Engineer: A tryptophan on a helix marks this site on a bacterial MmcQ/YjbR family DNA-binding protein. The target sequence is: MERAAEPAERFRRLCLALPEAYEQETWGSATYRVRGRIFAMQGGEARAVTVTCKSPPGVRDAMVQEDPGRFYVPPYVGPKGWIGVRLSSAVDWAELADLIEWSYRATAPKRVAARLDGAGR

The starting nanobody is: QVQLQESGGGLVQAGGSLRLSCAASGSISSGDVMGWYRQAPGKQRELVAVIFDNFRVAADSVKGRFTISRDNAKNTVYLQMDSLRPEDTAVYYCNAYVFGRPLEEYWGQGTQVTVSS

With numbering sequential along each chain, how do the two meet?

Analyst: That tryptophan, target W102, touches binder V33 in CDR1, F52 in CDR2, and F99 and L103 in CDR3. All structures and binding outcomes here are predictions, with no measurements behind them. Each round is compared with the parent, the best design so far.

Engineer: What does F55->R do?

Analyst: It ranks lower. Binder F55, in CDR2, rests against target V59, M63, E95 and L99, while the arginine variant cannot be placed reliably. A charge probably suits this largely nonpolar patch poorly.

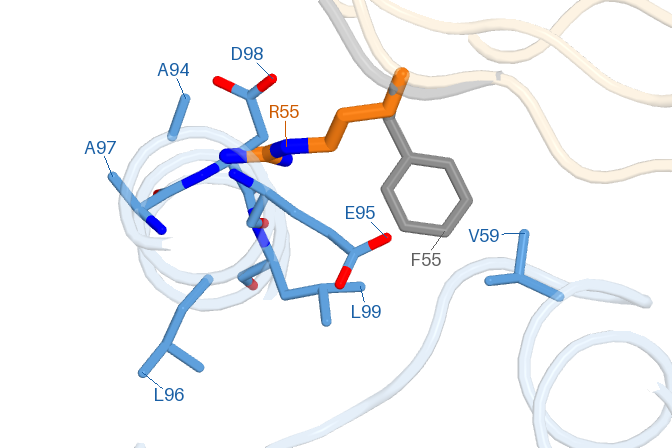
F55->R overlaid on the parent's pose near target V59, E95 and L99, with the old side chain gray, the new one orange and target residues blue. Throughout, dashed lines are the polar contacts of just the one model drawn; some don't hold up in repeat predictions, and the text doesn't count them.

Engineer: And L103->F, in CDR3?

Analyst: The mutation is computed to be unfavorable. Leucine lies against target P57 and W102, and phenylalanine leaves the binding geometry uncertain. The rigid ring may be too bulky there.

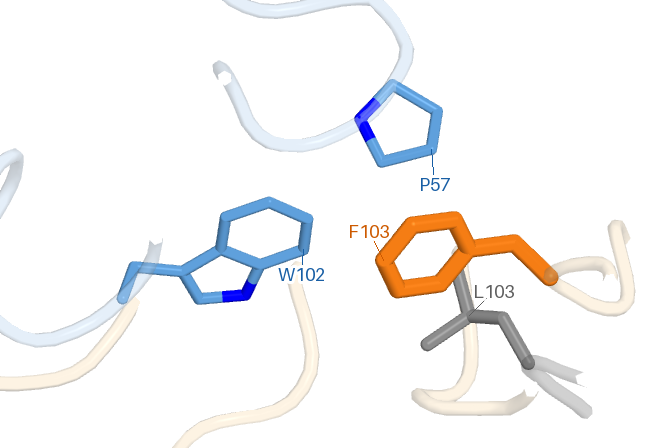
L103->F beside target P57 and W102.

Engineer: How about R101->Y in the same loop?

Analyst: That gives a poorer predicted binder. Arginine hydrogen-bonds to the backbone of target A108. Losing that bond could matter, but there is no dependable structure to show what tyrosine does.

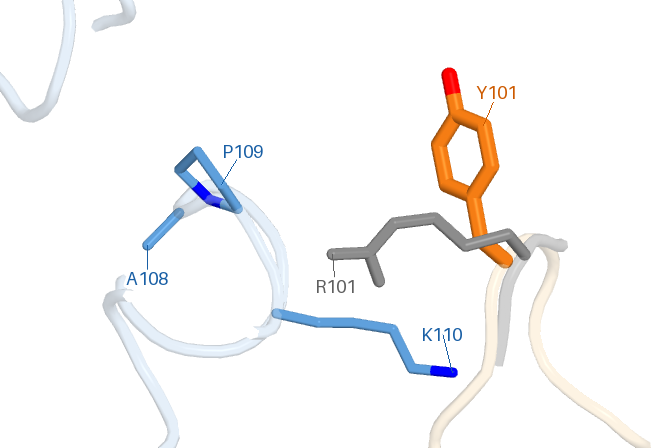
R101->Y overlaid on the parent's pose near target A108, P109 and K110.

Engineer: What happens with Y97->R?

Analyst: It ranks far lower. This CDR3 tyrosine sits against target P57, and the variant has no trustworthy placement. Aromatic rings pair well with proline, so a flexible, charged chain is plausibly a poor substitute.

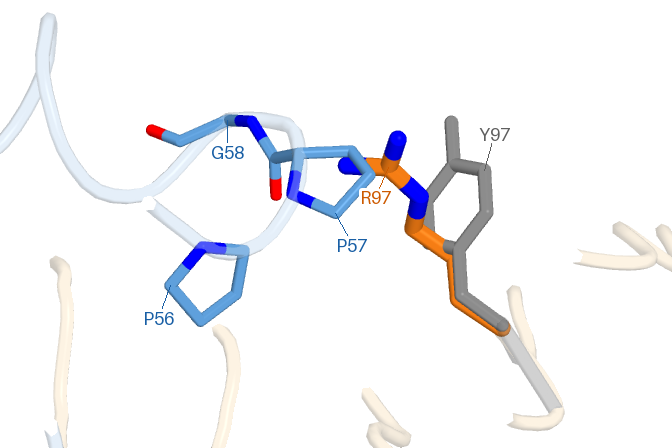
Y97->R overlaid on the parent's pose near target P56, P57 and G58.

Engineer: Back in CDR2, what about F55->Y?

Analyst: It is inferior by the score. Only a hydroxyl is added to the ring that meets target V59, M63 and L99, yet the arrangement becomes uncertain. As with arginine, I suspect polarity is unwelcome here.

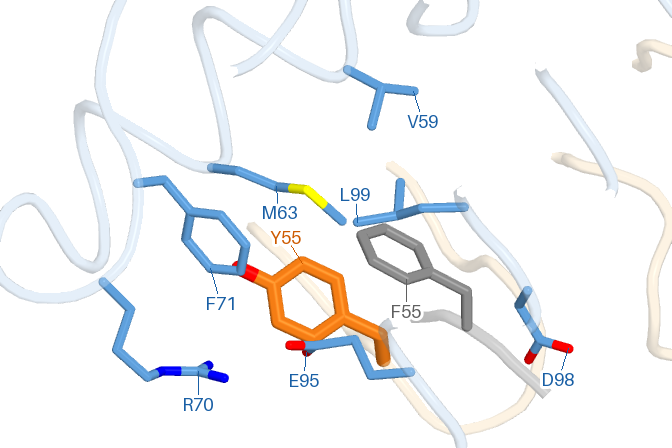
F55->Y among target V59, M63, E95 and L99.

Engineer: How does V33->F fare?

Analyst: It ranks about level, so the starting design remains the parent. Both side chains touch target P56 and W102. Elsewhere, binder Y37 and R101 gain hydrogen bonds to the target backbone, while binder F52, V57 and D60 lose contact with target P56, A62 and Q65, respectively. These shifts may cancel out.

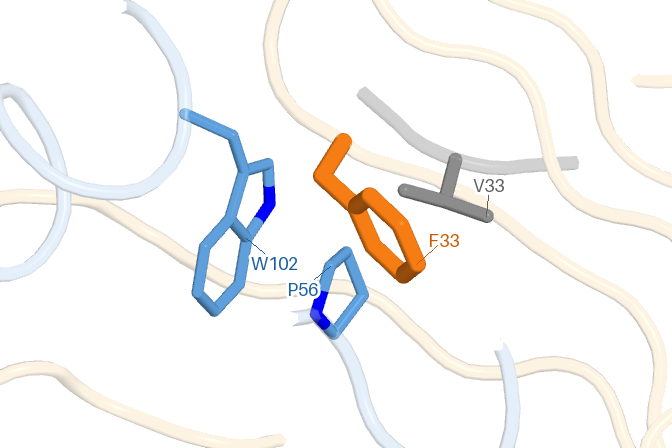
V33->F beside target P56 and W102.

Engineer: What about G31->S + D53->K?

Analyst: The modelled interaction gets stronger, and this becomes the parent. Binder D53, in CDR2, sits close to target D98 and E101, all negatively charged. Lysine instead lies against D98 and forms a salt bridge with E101. In CDR1, position 31 goes from grazing target W102 to grazing R105 and D117. The charge reversal looks the likelier cause, though this round alone cannot separate the mutations.

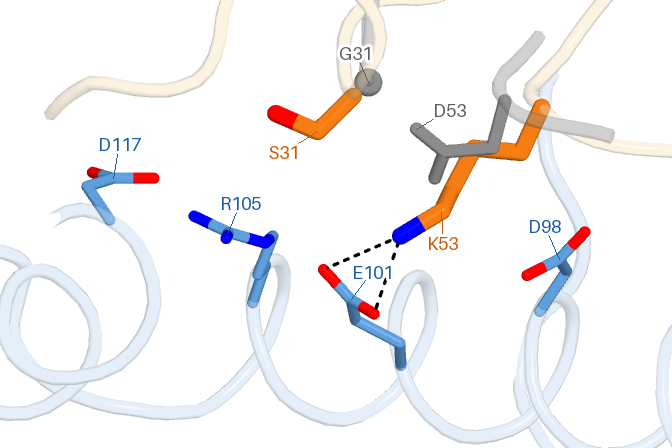
G31->S + D53->K with target D98, E101, R105 and D117.

Engineer: What if S31->G restores the glycine?

Analyst: The ranking hardly moves. A glancing contact with target W102 replaces those with R105 and D117. Since lysine alone does about as well as the pair, D53->K appears to carry the gain. The parent keeps S31 and K53.

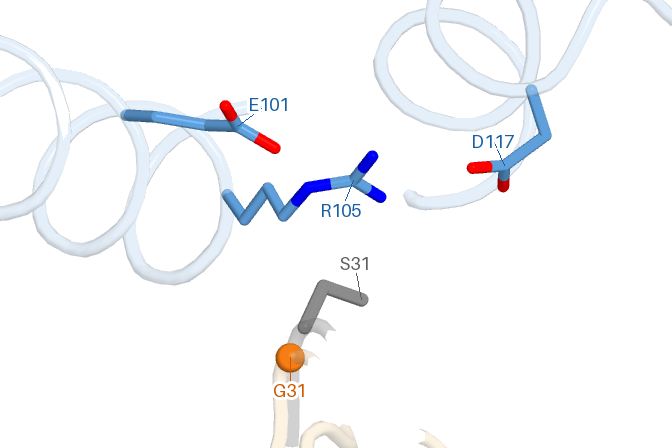
S31->G near target E101, R105 and D117.

Engineer: And V33->S?

Analyst: It is a far better predicted binder and becomes the parent. Valine makes nonpolar contact with target P56 and W102, whereas serine stays against W102 and hydrogen-bonds to it. Binder L47 and V50 now reach target V59 and P56, respectively, and binder R101 bonds to the backbone of target T107, although binder L103 leaves the tryptophan. The gain may reflect this wider settling of the interface.

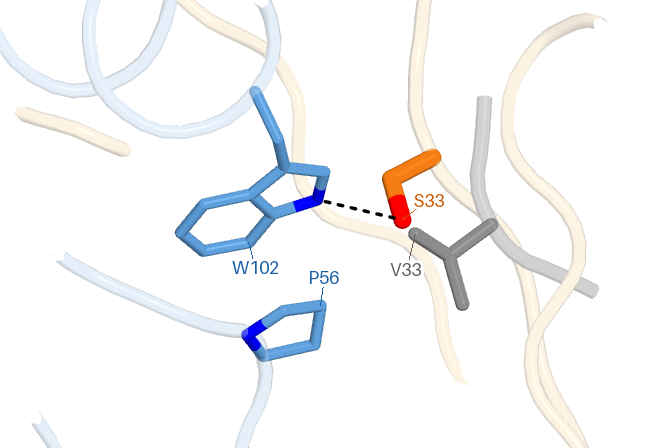
V33->S beside target P56 and W102.

Engineer: What comes of F52->K + R101->I?

Analyst: The pair is computed to be strongly unfavorable. Binder F52 spans target D98, E101, W102 and R105. Lysine keeps the W102 contact and forms a salt bridge with E101, but brings its positive charge near R105. At binder position 101, isoleucine retains packing but loses arginine's hydrogen bonds to the backbone of target V34, R35 and T107. Either mutation, or both, could be responsible.

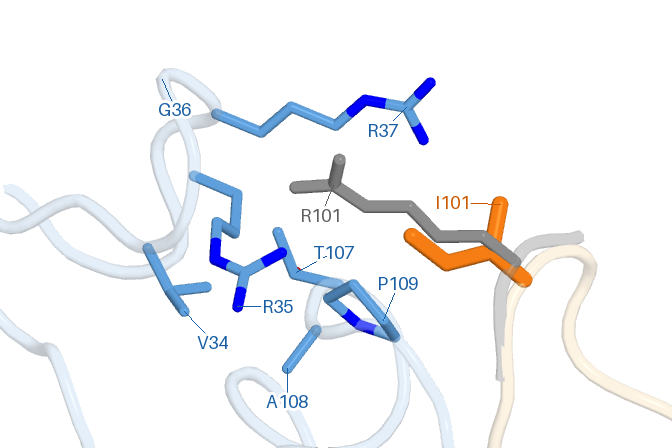
R101->I among target V34, R35, R37, T107, A108 and P109.

Engineer: How does F52->Y compare?

Analyst: The modelled interaction gets weaker. Tyrosine still lies against target E101, W102 and R105 and adds hydrogen bonds to E101 and R105, but no longer meets D98. Perhaps those bonds do not repay the cost of stripping water from the polar groups.

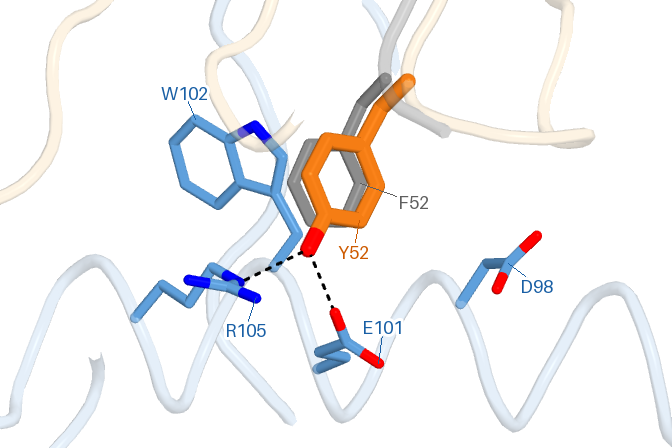
F52->Y with target D98, E101, W102 and R105.

Engineer: What about S27->N in CDR1?

Analyst: It is essentially neutral by the score, and S27 stays. Neither side chain makes lasting contact with the target, which probably explains the indifference.

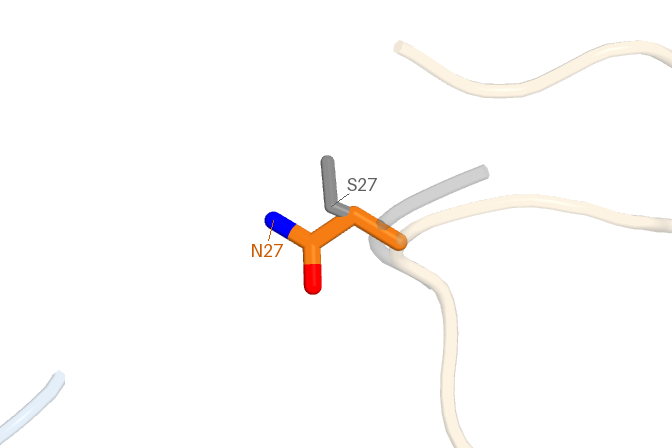
S27->N, with no target residue near enough to draw.

Engineer: And S31->F + V98->I?

Analyst: Together they rank lower. In this parent, binder S31 hydrogen-bonds to target D117, while phenylalanine finds no stable partner. In CDR3, valine and isoleucine both just brush target K110. Binder K53 also ends up near the like charge of target R105, and binder R101 loses contact with target A108. The cost cannot be assigned to either mutation alone.

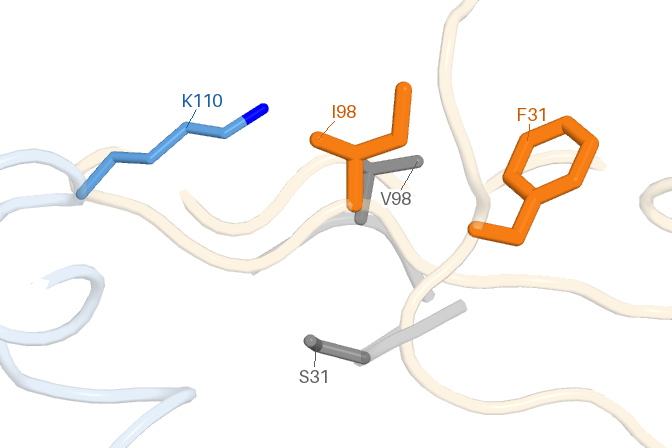
S31->F + V98->I near target K110, with the parent overlaid on the variant's pose.

Engineer: What does R101->Y + L103->D do?

Analyst: It roughly ties with the parent and is not carried forward. Tyrosine gives up arginine's backbone bonds and its packing against target R37, A108 and P109. Aspartate only skims target R105 and A106, where leucine rests on A106. Removing arginine's repulsion with target R37 might compensate, but the contacts do not really explain the tie.

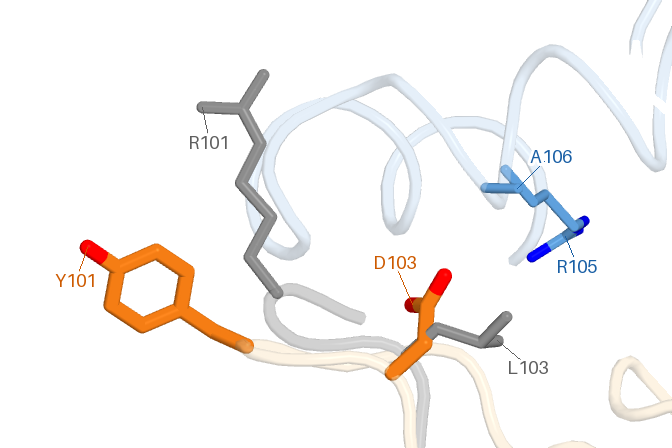
R101->Y + L103->D near target R105 and A106, with the parent overlaid on the variant's pose.

Engineer: How about S33->M?

Analyst: Predicted binding is about unchanged, so S33 stays. Methionine lacks the hydrogen bond but touches target P56 and W102. Binder L103 regains the tryptophan, while binder L47 and V50 lose contacts. Methionine's packing may make up the difference, so neither small size nor that bond seems essential.

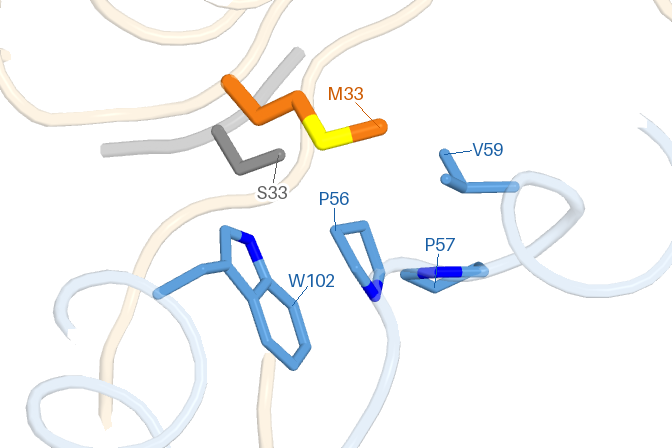
S33->M with target P56, P57, V59 and W102.

Engineer: And F55->L?

Analyst: It is superior by the score and becomes the parent. Leucine keeps the backbone hydrogen bond to target D98 and the packing against D98 and L99, while dropping the ring's contacts with V59, M63 and E95. Those losses do not explain a gain, but a smaller nonpolar side chain may fit more easily, consistent with arginine and tyrosine ranking lower.

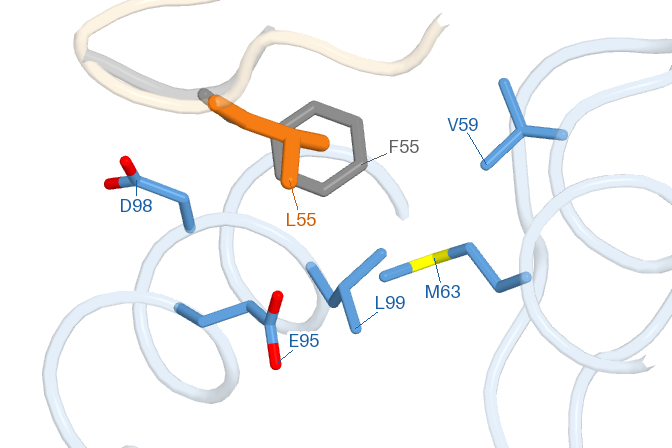
F55->L among target V59, M63, E95, D98 and L99.

Engineer: Which design ranks highest overall?

Analyst: The one carrying G31->S + V33->S + D53->K + F55->L, a far better predicted binder than the start, with a confidently modelled interface. Its sequence is: QVQLQESGGGLVQAGGSLRLSCAASGSISSSDSMGWYRQAPGKQRELVAVIFKNLRVAADSVKGRFTISRDNAKNTVYLQMDSLRPEDTAVYYCNAYVFGRPLEEYWGQGTQVTVSS

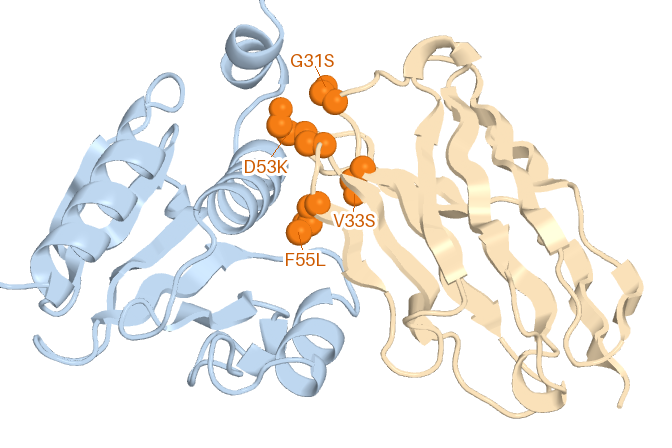
The final complex, with the target pale blue, the binder pale orange and side chains that differ from the start as orange spheres.

Engineer: So what does this target want from a binder?

Analyst: The predictions favor surrounding target W102 with the aromatic binder residues F52, Y97 and F99, with Y97 also covering target P57. Binder position 33 does best with serine, or about equally with methionine. Lysine at binder 53 suits the acidic target D98 and E101, and leucine at binder 55 offers a modest nonpolar side chain to target L99.

Binder R101 supplies hydrogen bonds to the target backbone, though its value depends on context. The framework takes part too, with binder Y37 bonding to the backbone of target P57 and binder K63 pairing with target E66, but like F99 these are never varied.

The predictions argue against an acid at binder position 53, arginine or tyrosine at 55, tyrosine at 52, phenylalanine at 103 and, especially, arginine at 97.